A binder for this site on the DUF4329 domain-containing protein from Dehalococcoides mccartyi has to satisfy several kinds of chemistry at once. A small patch of leucine, valine and tyrosine lies among serines, exposed backbone and positively charged side chains, so covering the greasy part means dealing with its polar neighbours too. All structures and binding outcomes here are computed, not measured.

Target sequence: MEREIGVLICKSHQGRLSAGPPAHGDRDSVKVPVKCPAGTDPVALWHTHPSGSLRLSSTDVQTGKDHQIPYICVSNGKKGSTRCYKIKRD

Starting antibody Fv: VH: QVQLVQSGAEVKKPGASVKVSCKASGYTFTKYDLHWVRQAPGQGLEWMGEILFQLDYINYNEKFKSRVTMTRDTSTSTVYMELSSLRSEDTAVYYCARSPPGGPFDLWGQGTTVTVSS VL: DIQMTQSPSSLSASVGDRVTITCRASQGIGKKLAWYQQKPGKAPKLLIYSASNLHTGVPSRFSGSGSGTDFTFTISSLQPEDIATYYCQQYNGDPLTFGQGTKLEIK

The predicted pose of the binder on its target:
Amino acid sequence: MEREIGVLICKSHQGRLSAGPPAHGDRDSVKVPVKCPAGTDPVALWHTHPSGSLRLSSTDVQTGKDHQIPYICVSNGKKGSTRCYKIKRD
Amino acid sequence: QVQLVQSGAEVKKPGASVKVSCKASGYTFTKYDLHWVRQAPGQGLEWMGEILFQLDYINYNEKFKSRVTMTRDTSTSTVYMELSSLRSEDTAVYYCARSPPGGPFDLWGQGTTVTVSS
Amino acid sequence: DIQMTQSPSSLSASVGDRVTITCRASQGIGKKLAWYQQKPGKAPKLLIYSASNLHTGVPSRFSGSGSGTDFTFTISSLQPEDIATYYCQQYNGDPLTFGQGTKLEIK
Repeated sequence: MEREIGVLICKSHQGRLSAGPPAHGDRDSVKVPVKCPAGTDPVALWHTHPSGSLRLSSTDVQTGKDHQIPYICVSNGKKGSTRCYKIKRD
Repeated sequence: QVQLVQSGAEVKKPGASVKVSCKASGYTFTKYDLHWVRQAPGQGLEWMGEILFQLDYINYNEKFKSRVTMTRDTSTSTVYMELSSLRSEDTAVYYCARSPPGGPFDLWGQGTTVTVSS
Repeated sequence: DIQMTQSPSSLSASVGDRVTITCRASQGIGKKLAWYQQKPGKAPKLLIYSASNLHTGVPSRFSGSGSGTDFTFTISSLQPEDIATYYCQQYNGDPLTFGQGTKLEIK
């Protein structure tokens, strides 16, 4: 059974990107700890959709809003098939 | 009264443009996405694109991407769809519809008839 | 694009009959499928989402089932007000696509 995988992407003050440890979830959800190392800030939450969809759910959008993450990215496992969405502030 | 109210019917010549409005009321406008769907006379439904309000993203059906522009005005809870370079096959009823992110179309506007004729 | 094929294109049935409409996706869509009812001159109306969940206010004679590529919509006991065209729609992949519709008439 394929499961969602999620990764938090952090950005340093110098603009260097780093990835946090992968989190593993269920077929249709994953909980990624939203905590970046000292000196970095969250910039994106990346995750997979085993269904093959590049669309975000309400839960995906709410997670980005709750943690003030600028981007939520989704991949369906195909090379070059990743879409990133900018989360609009309320 | 949760509703989507669209602008009135339009008659256009080939080559012109049309801009249809869709005004939302009775719900939190920014919590849902809005879609445009058209239906030619006697035909099925065709999705044209969407505005993802909680995301800074507008997603067009590639079939229409060169001719369609979708915009929004959050101060009036209104979205617009403009279709340019009109042809007779663009004669259709144009609907706006809302969805929760990643969800089905749970509310539809009344439709706007656009007729393209010489 | 994910093509949605409905069957049949039209049907005629009597009040009280059990009516079944099928919808097939050209590739797997999980349960990201909705059914809409459209009466002449009116906008479509959501009946079923996530393949089997009844939308609020929809009578219980309507039901849906399926997952992956094959989906079924059922009216357990046809009523006169059910005269309409029915559409399935996938919302798993872009572009969002509808079946060609099934026109239901009462004999």

Numbering runs sequentially along each chain, without an antibody scheme. At the start, CDR-H2 and CDR-H3 cover target L56, V61 and Y85, while heavy-chain E50 and light-chain D94 pair with target R55. Each round mutates the best design so far, called the parent sequence.

## Round 1: Conservative swaps in CDR-H2

Introducing heavy-chain L55I+D56E is predicted to lower binding sharply. In the parent sequence, heavy-chain L55 rests against target L56, V61 and Y85, and heavy-chain D56 grazes target K88. The mutations only move a branch and lengthen an acid, yet the variant has no reliable modelled placement, so the cause is unclear.

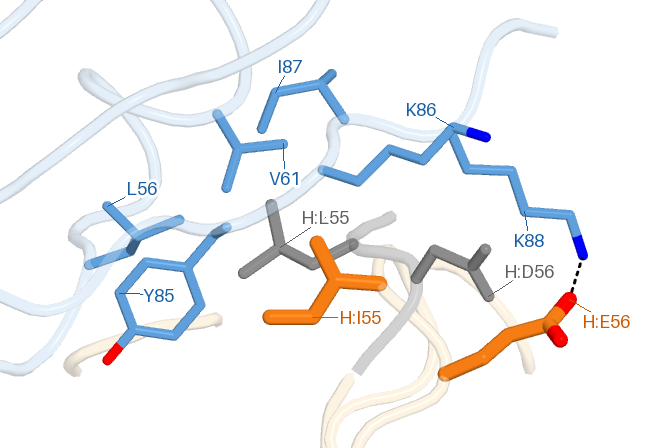
Heavy-chain L55I+D56E near target L56, V61, Y85 and K88, with old side chains gray, new ones orange and target residues blue. Only one of the repeated predictions is pictured each time, with dashes for its possible hydrogen bonds; only those that persist from model to model count as bonds in the text.

## Round 2: Beside the target's serines

The heavy-chain P101A + light-chain N92Q variant is predicted to perform far worse than the parent sequence. Heavy-chain P101 in CDR-H3 touches target S58 and V61 and hydrogen-bonds to that serine through its backbone. The backbone of light-chain N92 in CDR-L3 bonds to target S53. The new contacts are uncertain, but alanine may offer too little surface or rigidity.

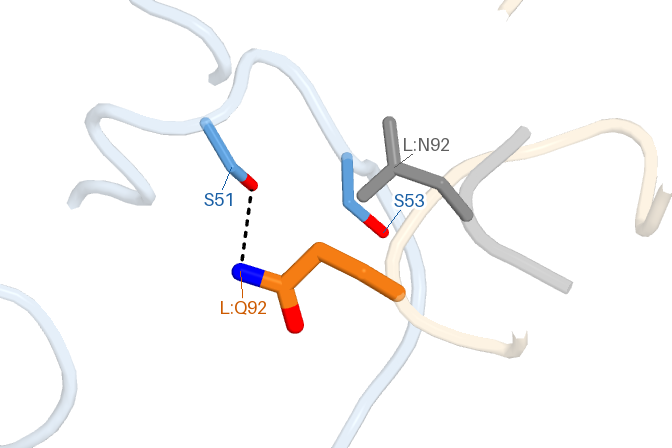
Light-chain N92Q beside target S51 and S53.

## Round 3: An aspartate in each chain

With heavy-chain L55D + light-chain N92D, predicted engagement of the target wanes. Acids might seem suited to a basic site, but the heavy-chain aspartate replaces a leucine on the hydrophobic patch, where stripping water from a charge is probably costly. No dependable structure is available to check this.

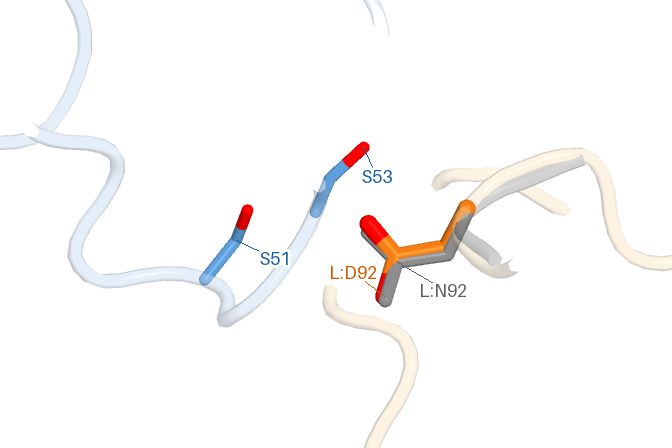
Light-chain N92D near target S51 and S53, with the variant laid onto the parent sequence's pose.

## Round 4: Tryptophans in CDR-H2

Introducing heavy-chain L55W+D56W is expected to weaken binding greatly. Adjacent indole rings may be too bulky for a loop lying against target Y85 and K88, although where they would settle is unresolved.

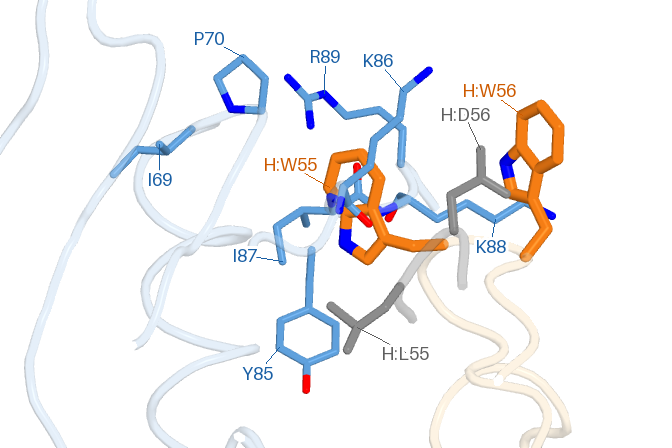
Heavy-chain L55W+D56W overlaid on the parent sequence's pose, near target I69, P70, Y85 and K88.

## Round 5: From polar to aliphatic

The heavy-chain Q54I + light-chain D94L variant fares far worse than the parent sequence in the predictions. Heavy-chain Q54 lies along target V61 and K65 and shares a backbone hydrogen bond with target K88. Light-chain D94 forms salt bridges with target R55 and R83. The variant cannot be placed with confidence, but leucine cannot form those bridges, which is a likely cost.

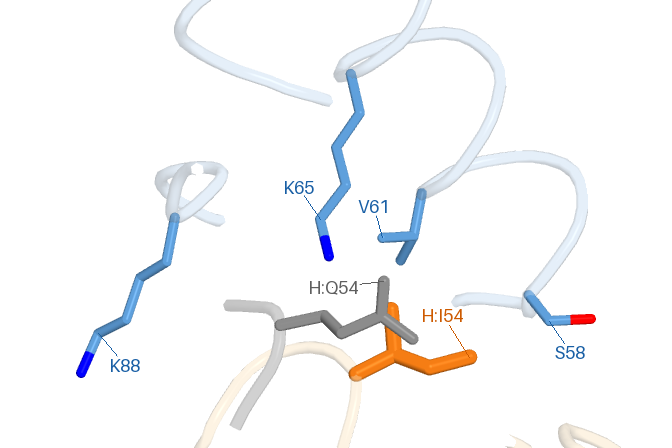
Heavy-chain Q54I with target S58, V61, K65 and K88.

## Round 6: Isoleucine and serine

With heavy-chain L55I+P101S, modelled engagement falls steeply. Both original residues touch target V61, and the new arrangement is unclear. Reshaping one and shrinking the other may leave that valine poorly covered.

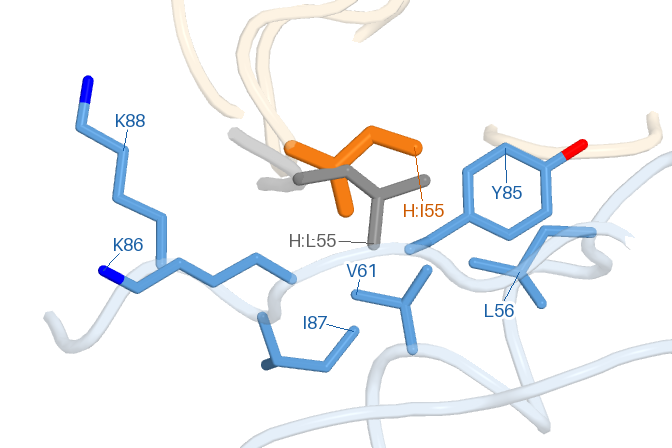
Heavy-chain L55I among target L56, V61 and Y85.

## Round 7: Around target R55 and L56

Introducing heavy-chain G102S + light-chain L96I is predicted to reduce binding severely. Heavy-chain G102 bonds backbone to backbone with target L56, and light-chain L96 leans on target R55. Serine could restrict a turn that glycine allows, though no trustworthy pose supports this. The starting design is still the parent sequence.

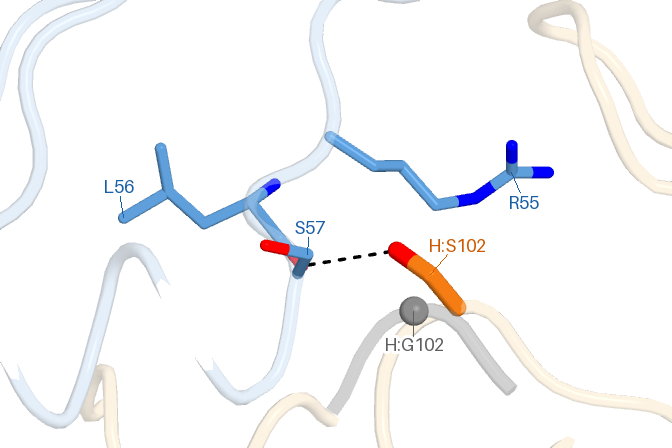
Heavy-chain G102S beside target R55, L56 and S57.

## Round 8: CDR-H2 and CDR-L1

The heavy-chain L55A + light-chain G30D variant is predicted to perform better than the parent sequence, and both mutations are carried forward. Alanine keeps the contact with target Y85 but gives up leucine's packing against target L56 and V61. Light-chain D30 brushes target R27 and S51, where glycine had no steady partner.

New hydrogen bonds join heavy-chain Y57 to target R83 and the backbone of light-chain Y91 to target R55. A smaller side chain may let the loops settle differently, and the acid may suit the nearby arginine, but their effects cannot be separated.

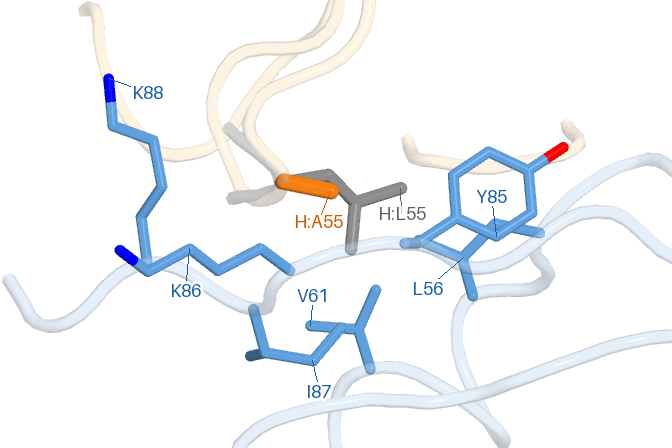
Heavy-chain L55A facing target L56, V61 and Y85.

## Round 9: Small additions to CDR-H2

With heavy-chain F53Y+A55V, predicted engagement stays about the same. Valine reaches target L56, K86 and I87 as well as Y85, but the hydrogen bond from light-chain Y91 disappears, perhaps cancelling the gain. Either ring at heavy-chain 53 only skims target K88. Neither mutation is kept.

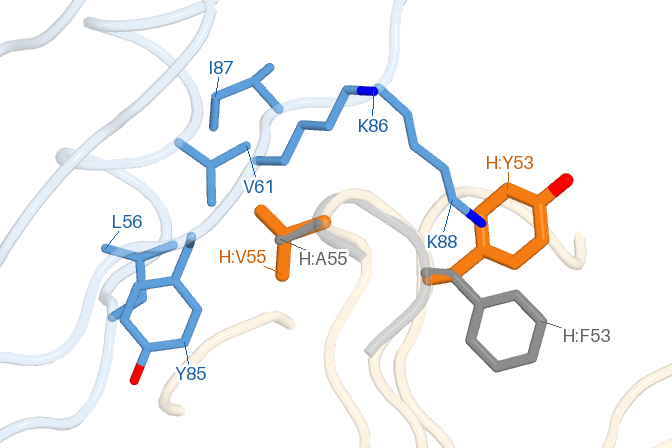
Heavy-chain F53Y+A55V near target L56, Y85, K86, I87 and K88.

## Round 10: A tyrosine in each chain

Introducing heavy-chain P101Y + light-chain N92Y is expected to lower binding drastically. In the parent sequence, the proline sits against target S58 and V61, and the asparagine hydrogen-bonds with target S51 and S53. Large rings could disrupt these close approaches, though the variant's geometry is uncertain.

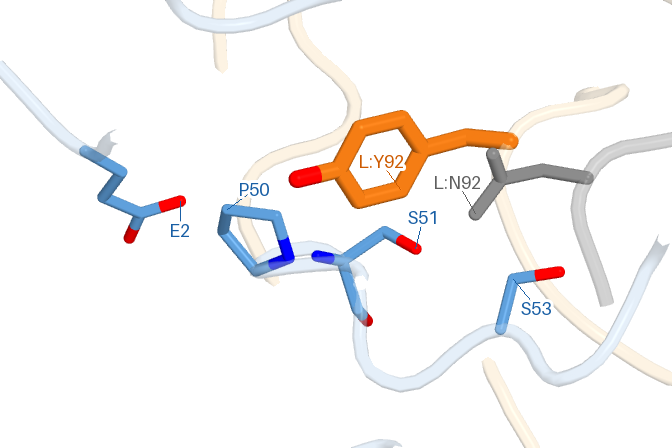
Light-chain N92Y with target E2, P50, S51 and S53.

## Round 11: CDR-H1 and CDR-H2

The heavy-chain T30E+Y57L variant is computed to perform on par with the parent sequence, which stays in place. Glutamate gives a previously idle position a salt bridge to target K88. Leucine retains contact with target Y85 but loses target R83, and backbone bonds from heavy-chain D56 to target K86 and light-chain Y91 to target R55 also go. Gains and losses appear to balance.

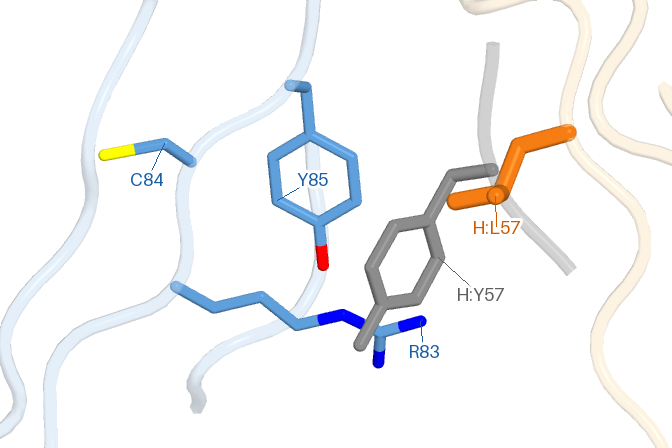
Heavy-chain Y57L beside target R83, C84 and Y85.

## Round 12: Phenylalanine and valine

With heavy-chain Y57F+P101V, predicted engagement strengthens, giving a new parent sequence. Phenylalanine loses the hydrogen bond to target R83 but still lies against that arginine and target Y85. Valine trades proline's backbone bonds for broader packing across target L56, S57, S58 and V61. Backbone bonds from heavy-chain G102 and light-chain Y91 vanish too, suggesting that a closer fit can outweigh lost hydrogen bonds.

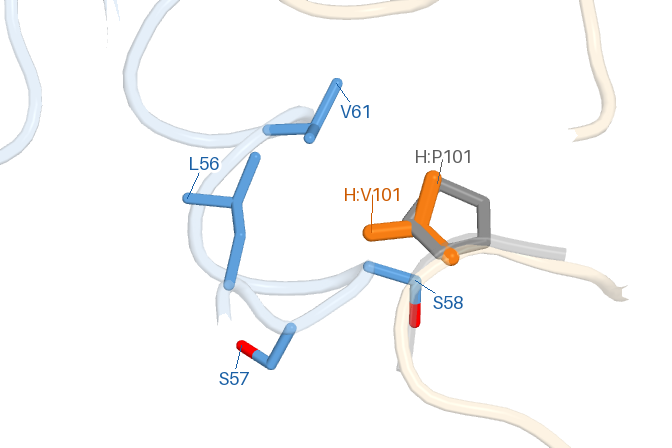
Heavy-chain P101V against target L56, S57, S58 and V61.

## Round 13: Moving a negative charge

Introducing heavy-chain D56G + light-chain N92D is predicted to cut binding sharply. Heavy-chain D56 touches target K88 and bonds to the backbone of target K86, while light-chain N92 bonds to target S53. Both bonds use the antibody's backbone, but side chains influence loop shape, and glycine may loosen CDR-H2. The variant yields no convincing complex to confirm this.

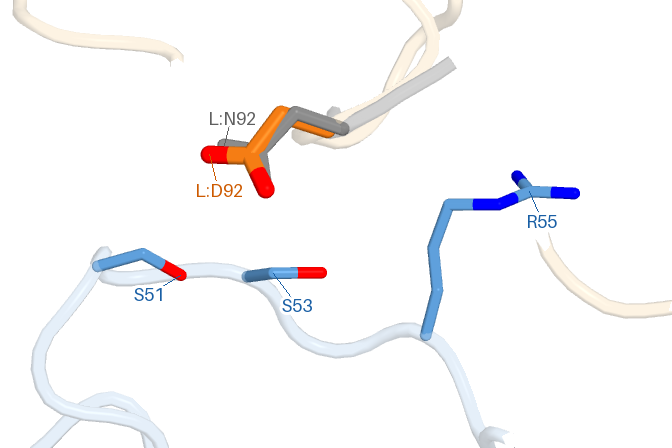
Light-chain N92D near target S51, S53 and R55.

## Round 14: Methionine and threonine

The heavy-chain F53M+V101T variant is predicted to outperform the parent sequence, and replaces it. Threonine has valine's branched shape, keeps the packing against target L56, S57 and V61, and restores the backbone bond to target S58. Its hydroxyl may suit these partly polar surroundings.

Elsewhere, heavy-chain Q54 gains contact with target K65, and light-chain N92 a hydrogen bond to target S51. Methionine, like phenylalanine, hardly reaches target K88, so its contacts do not reveal its contribution.

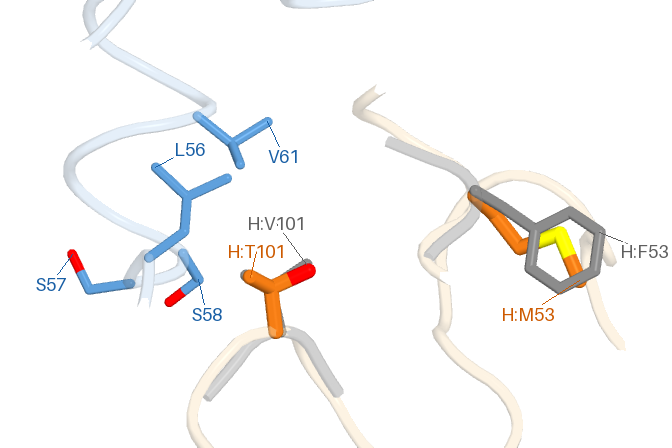
Heavy-chain F53M+V101T, shown with target L56, S57, S58 and V61.

## Round 15: Leucines in CDR-H2

With heavy-chain Q54L+A55L, computed engagement drops heavily. Heavy-chain L54 still touches target V61 and K65 but loses the backbone bond to target K88. Heavy-chain L55 presses on target V61, Y85 and I87, whereas alanine made only light contacts.

Heavy-chain D56 also loses its bond to target K86, heavy-chain F57 leaves target R83, and heavy-chain T101 shifts from target V61 to S58. The added bulk may push CDR-H2 off the target's backbone.

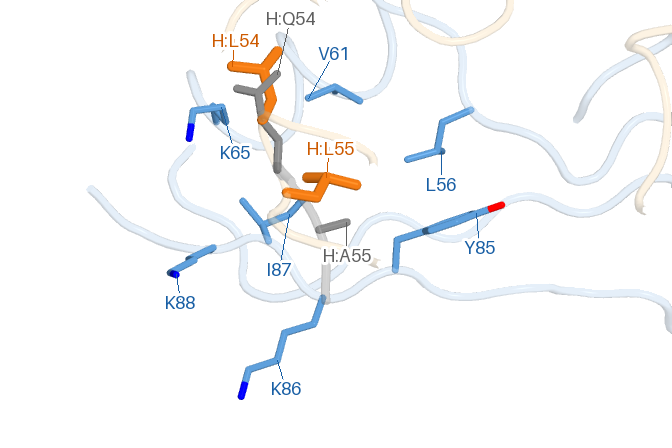
Heavy-chain Q54L+A55L among target V61, K65, Y85, I87 and K88.

## Round 16: Aromatics in CDR-H2 and CDR-H3

Introducing heavy-chain N59W+T101F is predicted to lower binding greatly. The asparagine only grazes target R55 and R83, whereas tryptophan lies against target L54, R83 and Y85. Phenylalanine touches target S58 and V61 but lacks threonine's backbone bond and its contacts with target L56 and S57. Light-chain Y91 regains its bond to target R55, but light-chain D94 loses its salt bridges, which probably outweighs the new contacts.

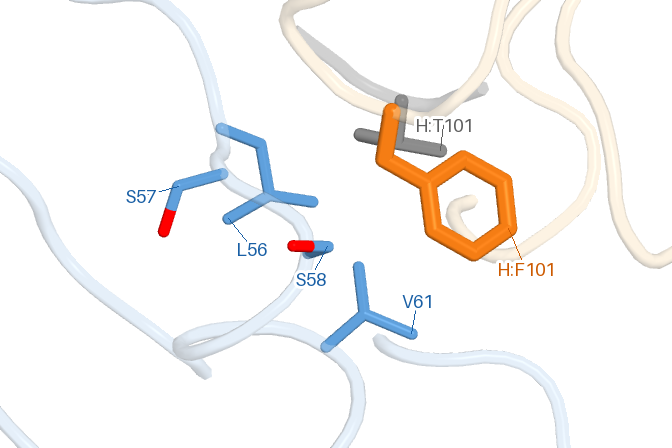
Heavy-chain T101F beside target L56, S57, S58 and V61.

## What this target wants

The best design comes from round 14 and carries heavy-chain F53M+L55A+Y57F+P101T and light-chain G30D. It is predicted to bind far better than the start, with moderate confidence in its modelled interface.

Final sequence: VH: QVQLVQSGAEVKKPGASVKVSCKASGYTFTKYDLHWVRQAPGQGLEWMGEILMQADFINYNEKFKSRVTMTRDTSTSTVYMELSSLRSEDTAVYYCARSPTGGPFDLWGQGTTVTVSS VL: DIQMTQSPSSLSASVGDRVTITCRASQGIDKKLAWYQQKPGKAPKLLIYSASNLHTGVPSRFSGSGSGTDFTFTISSLQPEDIATYYCQQYNGDPLTFGQGTKLEIK

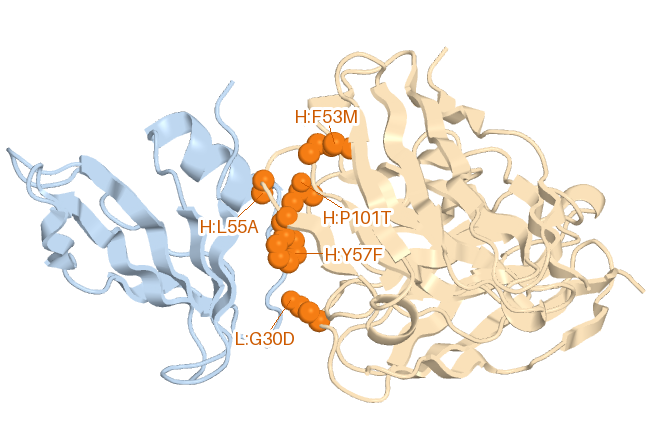
The final complex, with the target pale blue, the antibody pale orange and side chains that differ from the start as orange spheres.

Because every mutation came paired with another, preferences at single positions are inferences. The predictions favor a CDR-H2 that lies close to the target, with heavy-chain Q54 and D56 bonding to the backbone of target K88 and K86. Between them, heavy-chain 55 does best small and nonpolar, as alanine or valine. An aromatic ring at heavy-chain 57 covers target R83 and Y85, and a compact branched residue at heavy-chain 101, threonine or valine, fits beside target L56, S57 and V61.

Around this core, the favored designs keep the acids at heavy-chain E50 and light-chain D94 facing the target's arginines, light-chain L96 against target R55, light-chain N92 by target S51 and S53, and glycine at heavy-chain 102. The predictions disfavor bulk or charge at heavy-chain 55, very small or aromatic residues at heavy-chain 101, and extra hydrophobic contact gained at the expense of the salt bridges or the backbone pairing of CDR-H2.